Most of this site is greasy and aromatic, but it is edged with charge, and that is the difficulty for a binder. The target is the bacterial bleomycin resistance protein. Its site runs along strands carrying Trp31, Phe42 and Phe53, with Phe35 and Phe39 in neighboring loops. Among them sit His33 and His57, which can hydrogen-bond as well as stack, and the acids Asp30, Glu36 and Asp60. A binder has to cover the rings without leaving the polar groups unsatisfied. The binder here is a nanobody, and its three variable loops (CDR1, CDR2 and CDR3) do most of the reaching. Structures and binding outcomes alike were computed, not measured, and either could be wrong. Numbering simply counts along each chain as shown.

Target, bleomycin resistance protein: MRQTVIPQLRVLSAERSLPFYVDGLGFSVDWQHQFEPGFPLFLQITREGQTLFLTEHTGDCEVGGAVYLIVPDVDECHRRFRANGVTPTEAPHDTPWGSREMSVTDPDGNRLRFATDAD

Starting nanobody: QVQLVETGGGLVQAGGSLRLSCAASGNIDRFFSTGWYRQAPGKQRELVAAIDFFGFKAYADSVQGRFTISRDNAKNAVYLQMNSLTPEDTAVYFCNAKTQIKRTRVRAEKYWGQGTQVTVSS

This is the structural model for those sequences.
Amino acid sequence: MRQTVIPQLRVLSAERSLPFYVDGLGFSVDWQHQFEPGFPLFLQITREGQTLFLTEHTGDCEVGGAVYLIVPDVDECHRRFRANGVTPTEAPHDTPWGSREMSVTDPDGNRLRFATDAD
Amino acid sequence: QVQLVETGGGLVQAGGSLRLSCAASGNIDRFFSTGWYRQAPGKQRELVAAIDFFGFKAYADSVQGRFTISRDNAKNAVYLQMNSLTPEDTAVYFCNAKTQIKRTRVRAEKYWGQGTQVTVSS
Repeated sequence: MRQTVIPQLRVLSAERSLPFYVDGLGFSVDWQHQFEPGFPLFLQITREGQTLFLTEHTGDCEVGGAVYLIVPDVDECHRRFRANGVTPTEAPHDTPWGSREMSVTDPDGNRLRFATDAD
Repeated sequence: QVQLVETGGGLVQAGGSLRLSCAASGNIDRFFSTGWYRQAPGKQRELVAAIDFFGFKAYADSVQGRFTISRDNAKNAVYLQMNSLTPEDTAVYFCNAKTQIKRTRVRAEKYWGQGTQVTVSS
């Protein structure tokens, strides 16, 4: 299934944030843009078919955003993230509603919640 | 083949206003950003204002608050409203377009118009 909605998260510095997303969580940078050197960056990143925008632009969105990512095996995500030095804000746990969930927080306070559905 | 045509330049007194237009023709579906650069005699071409596919805008510090970029997608046109002009704004103004940037090693293609002269007298 092709993704038809791309969440956008505000980051204060792509230079600081990209190690977290790329080295920590396993995203790849698809492309990036800035009008000229010294202007804010805008990036598209993807991990296992799930795509996000990251923006340094002010006035578009603010830090402290959140995304919910459905994945096949959140415990495998946890093992990979820990191996890369990422400590979850909330480790994998079962919910009363039949999902298994983990949360990680980026350097600017954006929350990424990873979940495996019971279905 | 892409062509960019600027209009709206001319002579204006200091404190006045002008509106520049840039019309694009040809295969324009690939434009990621469009905008305006200017070049005064003896100086390098500099970014004045730009707008990208998502609507983000950039302005040079020297024009912030005085110039406004806008886009009309139906007409494939980009406009630069220039208010409170000073003689330091005198330059040839060029419309610019850049193609979609692909993966990290992709070089964007750039297209330039012929330029339109703006002269601000005191």

Trial 1 combined A58P in CDR2 with K102R in CDR3. Edited this way, the starting design was predicted to bind the target less strongly, so it stayed the best design so far. The model could not place the starting nanobody on the target reliably, nor this variant, so no contact explains the drop. Proline is stiffer than alanine, while Lys to Arg keeps the positive charge. The two effects can't be separated.

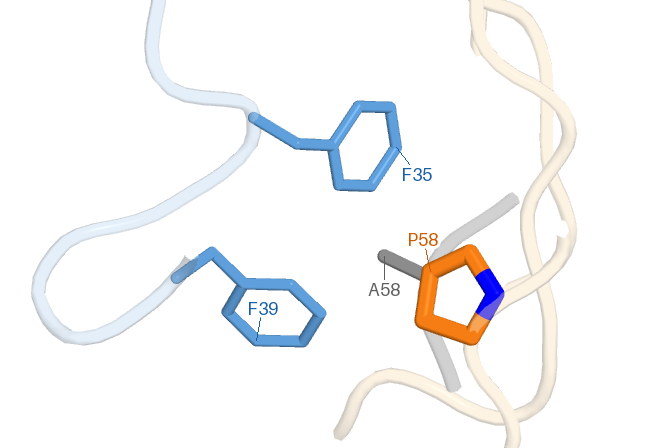
Close-up of A58P, with the old side chain in gray, the new one in orange and the target's Phe35 and Phe39 in blue. Throughout, dashed lines are the polar contacts of just the one model drawn; the text follows the consensus of the predictions, so the two can differ.

Trial 2 was a single mutation in CDR2, F54Y. With it, the overall complex seemed more loosely bound in the prediction, and the mutation was dropped. Tyrosine is phenylalanine plus a hydroxyl group, so the loss may reflect the cost of burying that polar group among greasy neighbors. This is only an inference, since neither version had a dependable placement.

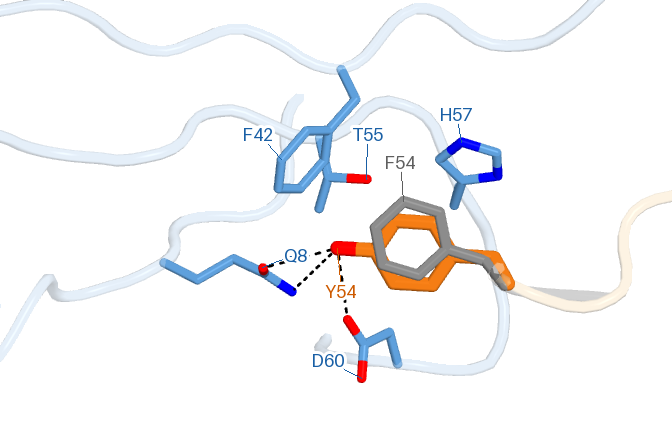
Close-up of F54Y, the old binder laid onto the new pose, with the target's Gln8, Phe42, Thr55, His57 and Asp60.

Trial 3 tested D52Y, also in CDR2 and also alone. Predicted binding deteriorated versus the best design so far, and Asp52 was kept. The change replaced a small, negatively charged side chain with a large aromatic one. Bulk may have been the trouble, but the modelled poses were too uncertain to show it.

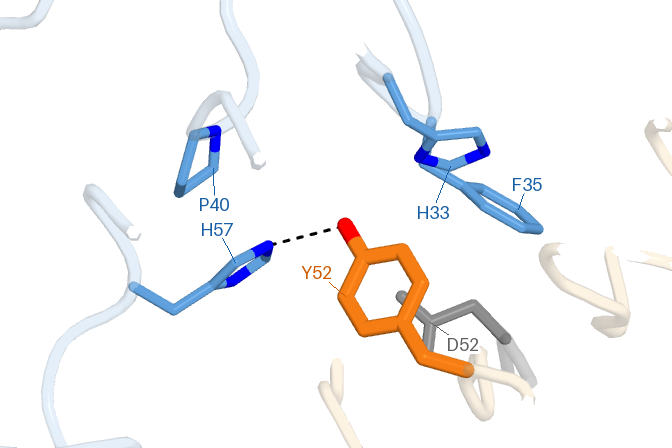
Close-up of D52Y, with the target's His33, Phe35, Pro40 and His57.

Trial 4 made three mutations: F56I and K57R in CDR2, and K98R in CDR3. The edited binder was predicted to bind the target less strongly, and none of the three was carried forward. Two of them merely traded one basic residue for another. F56I removed an aromatic ring, which makes it a reasonable suspect, but the trial doesn't isolate it and no trustworthy contacts were available.

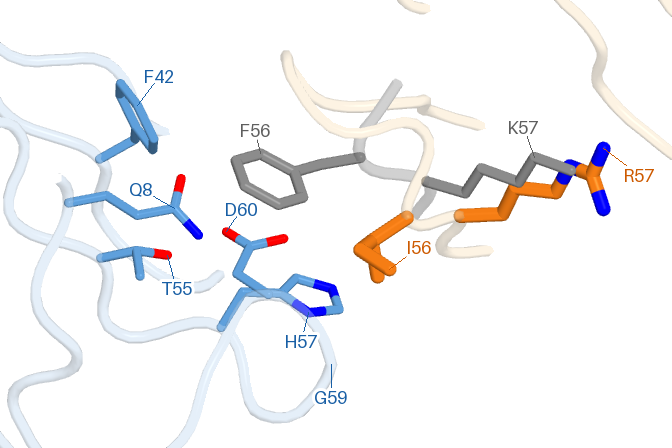
Close-up of F56I and K57R, with the target's Gln8, Phe42, Thr55, His57, Gly59 and Asp60.

Trial 5 paired F32V in CDR1 with R103K in CDR3. With both in place, the overall complex seemed just as tightly bound in the prediction, so the starting design remained the reference. Valine is greasy like phenylalanine but smaller and not aromatic, and lysine keeps arginine's positive charge. Those similarities may be why little changed, though the placement was again unreliable.

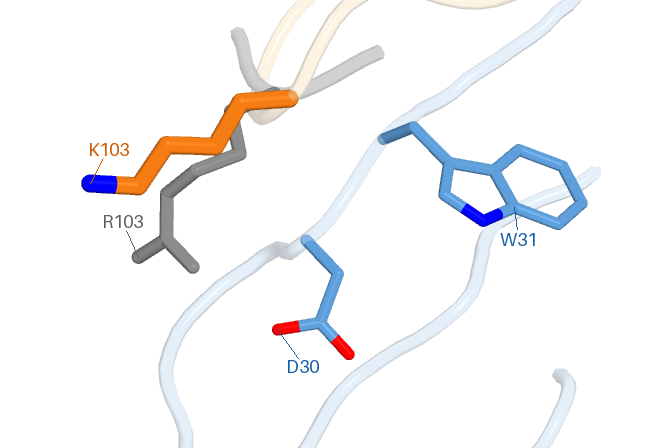
Close-up of R103K, with the target's Asp30 and Trp31.

Trial 6 returned to CDR2 with F56W alone. Predicted binding held steady versus the best design so far, and the mutation was not kept. Here the model did give a usable view of the new residue: Trp56 lay against the target's Phe35, His57, Thr58, Gly59 and Asp60. One large aromatic had replaced another, so broad contact may simply have been preserved, with nothing clearly added.

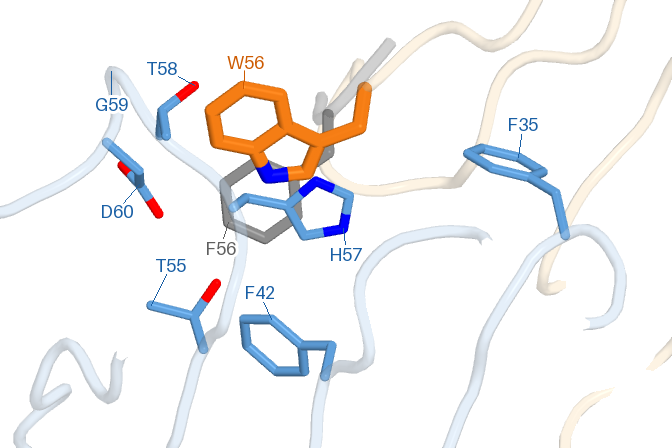
Close-up of F56W, with the target's Phe35, Phe42, Thr55, His57, Thr58, Gly59 and Asp60.

Trial 7 joined F32Y in CDR1 to A50N in CDR2. The edited binder was predicted to bind the target less strongly, and both mutations were discarded. Each introduced a polar group where the starting side chain had none, which may suit a greasy surface poorly. The contacts were too uncertain to confirm that or to say which change mattered more.

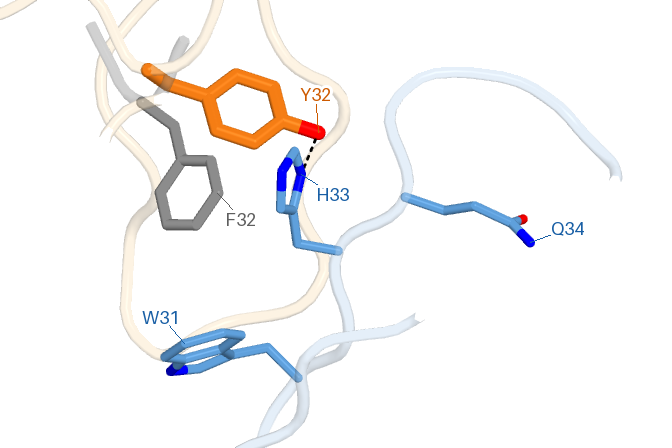
Close-up of F32Y, with the target's Trp31, His33 and Gln34.

Trial 8 tried larger side chains, with S33R in CDR1 and A50Y in CDR2. With these, the overall complex seemed more loosely bound in the prediction, and the starting design stood. Both mutations swapped a small residue for a bulky one, so crowding is a plausible cause. No reliable pose was available to test the idea.

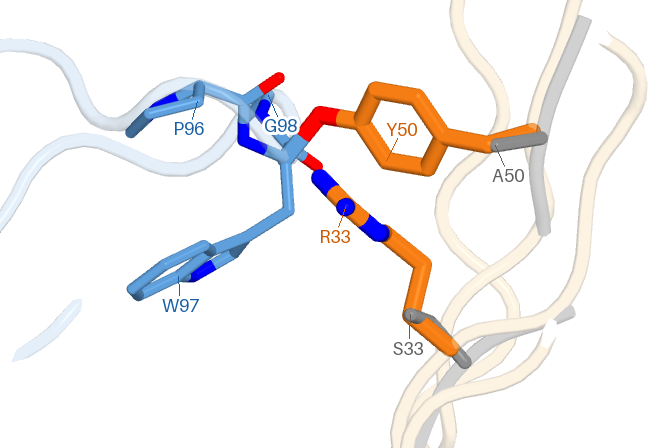
Close-up of S33R and A50Y, the old binder laid onto the new pose, with the target's Pro96, Trp97 and Gly98.

Trial 9 combined F32V in CDR1 with F56L in CDR2. Predicted binding held steady versus the best design so far, and neither mutation was carried forward. Both removed a ring but kept the position greasy, which may be why the prediction barely moved. Once more, the contacts could not settle it.

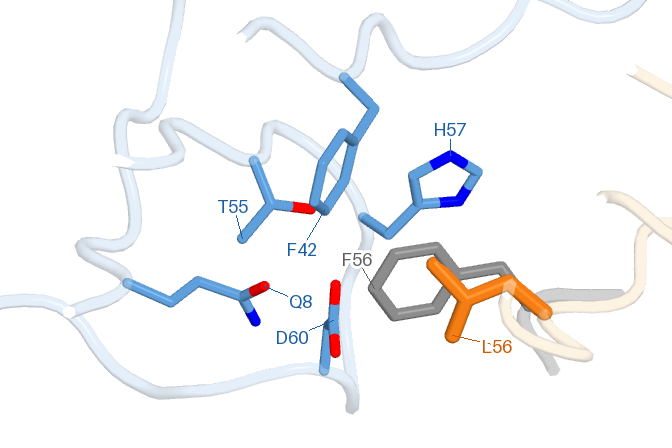
Close-up of F56L, with the target's Gln8, Phe42, Thr55, His57 and Asp60.

Trial 10 brought F56H in CDR2 together with K98E and K102Y in CDR3. The edited binder was predicted to bind the target far more strongly, and all three mutations were carried forward. The nanobody now had a dependable modelled placement. His56 packed against Phe35, Phe42 and His57, and both packed on and hydrogen-bonded to Asp60. Glu98 made slight contact with His33, and Tyr102 with Asp30. Histidine may suit this spot because it offers both a flat ring and a polar group, but the gain belongs to the trio.

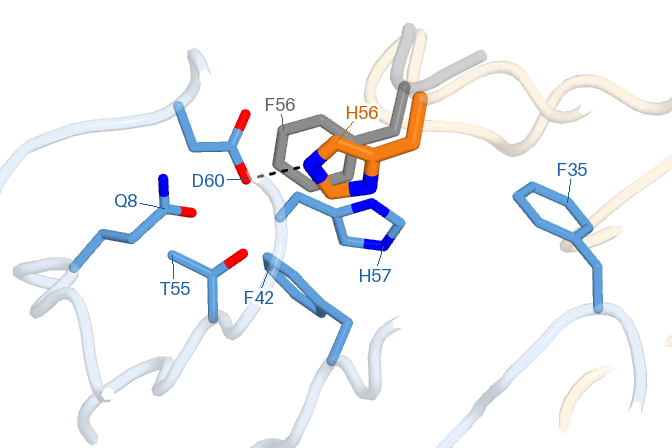
Close-up of F56H, with the target's Gln8, Phe35, Phe42, Thr55, His57 and Asp60.

Trial 11 changed two CDR2 residues in that new best design, D52T and F54S. With them, the overall complex seemed more loosely bound in the prediction, so Asp52 and Phe54 were kept. Phe54 had been covering Trp31, Phe42 and Phe53, whereas Ser54 touched only Phe42. Thr52 still met Phe35, as Asp52 had. His56 lost its contact with Phe35, while the binder's Phe32 and Phe53 picked up others nearby. Serine is too small to replace the lost aromatic surface, which is the likeliest reason.

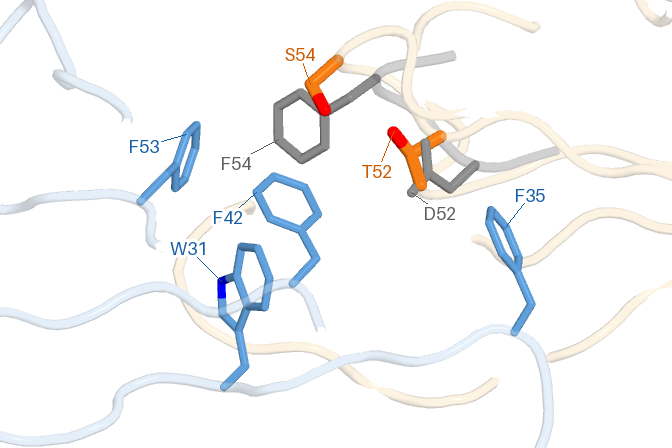
Close-up of D52T and F54S, with the target's Trp31, Phe35, Phe42 and Phe53.

Trial 12 made one change in CDR1, F31L. Predicted binding improved over the best design so far, and Leu31 was carried forward. Neither Phe31 nor Leu31 held a lasting contact with the target. The new contacts came from unchanged residues: Ser33 hydrogen-bonded to His33, and the backbone of Ile101 paired with that of Gln32. The smaller leucine may have helped the loops settle, but the contacts don't prove it.

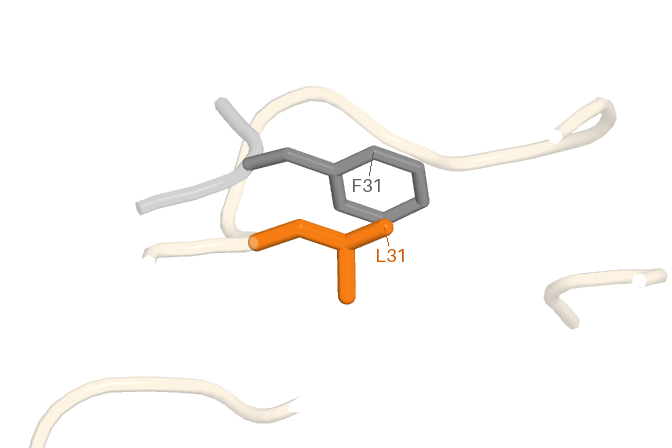
Close-up of F31L, where no target residue is close enough to be drawn.

Trial 13 altered CDR3 twice, with Q100P and K110E. The edited binder was predicted to bind the target more strongly, and both mutations were kept. Pro100 packed on Trp31 just as Gln100 had, and position 110 had no steady contact before or after. Glu98, already in place, now packed more firmly on His33. Proline's stiffness may have steadied the loop, but K110E could have contributed too.

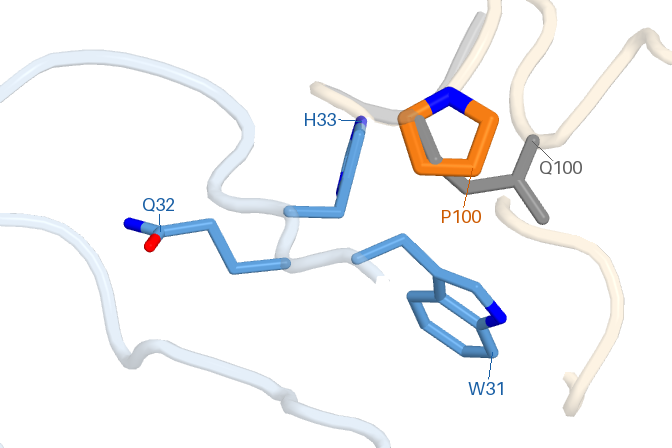
Close-up of Q100P, with the target's Trp31, Gln32 and His33.

Trial 14 paired F53I in CDR2 with R105E in CDR3. With both, the overall complex seemed more tightly bound in the prediction, and both were carried forward. Neither position steadily touched the target before or after, so the contacts leave the gain unexplained. Any benefit was probably indirect, and it can't be divided between them.

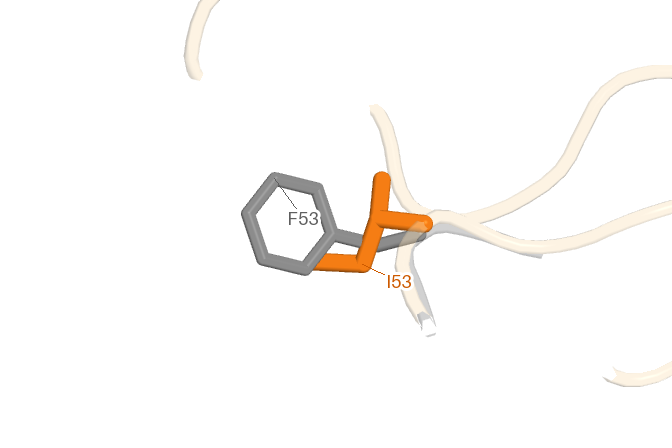
Close-up of F53I, where no target residue is close enough to be drawn.

Trial 15 put I28T in CDR1 together with V106E and E109D in CDR3. Predicted binding held steady versus the best design so far, and the three mutations were left out. None of the altered residues steadily met the target. Arg103 did gain packing on Asp30, a natural partner by charge, yet that brought no predicted overall benefit.

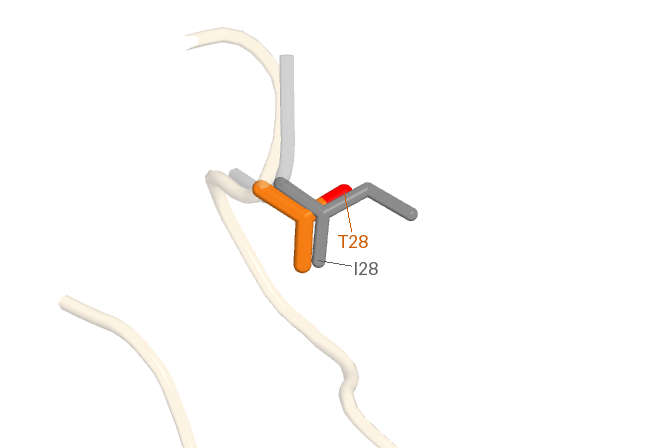
Close-up of I28T, where no target residue is close enough to be drawn.

The overall best was therefore the design from trial 14, predicted to bind far better than the start. It carries F31L, F53I, F56H, K98E, Q100P, K102Y, R105E and K110E.

Final nanobody: QVQLVETGGGLVQAGGSLRLSCAASGNIDRLFSTGWYRQAPGKQRELVAAIDIFGHKAYADSVQGRFTISRDNAKNAVYLQMNSLTPEDTAVYFCNAETPIYRTEVRAEEYWGQGTQVTVSS

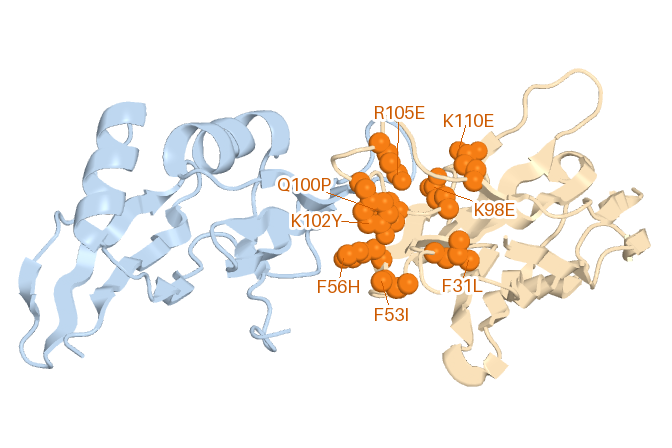
The whole final complex, target in pale blue and binder in pale orange, with the side chains that differ from the start as orange spheres.

For this target, the predictions favor a greasy, aromatic CDR2 with one well-placed polar ring. Keep Phe54, which covers Phe42 and Phe53: both tyrosine, tested alone, and serine, tested with D52T, did worse. Histidine looks best at position 56, where it meets Phe35, Phe42, His57 and Asp60. Tryptophan alone only matched phenylalanine, and histidine's own share of its trial's large gain is unknown. Keep Asp52, and keep Ala50 small and nonpolar, since asparagine and tyrosine there both came with losses.

In CDR1, Phe32 packs on Trp31 and His33. Valine appeared in two neutral trials and tyrosine in a losing one, so a greasy residue seems the safer choice. Small Ser33 hydrogen-bonds to His33, and arginine there came with a loss.

In CDR3, Glu98 suits His33 by both packing and hydrogen bonding, while Pro100 and Tyr102 lie against Trp31. Ile101 and Arg103 pair backbone to backbone with Gln32 and Asp30, and Arg103 also hydrogen-bonds to Ser28. Framework Tyr37 and Leu47 rest on Glu36 and were never varied.

Avoid bulk at positions 50 and 52, and avoid shrinking Phe54. Swapping basic CDR3 residues for glutamate appeared in three improving trials, but always alongside other mutations, and V106E came with no gain, so more acid is not a rule.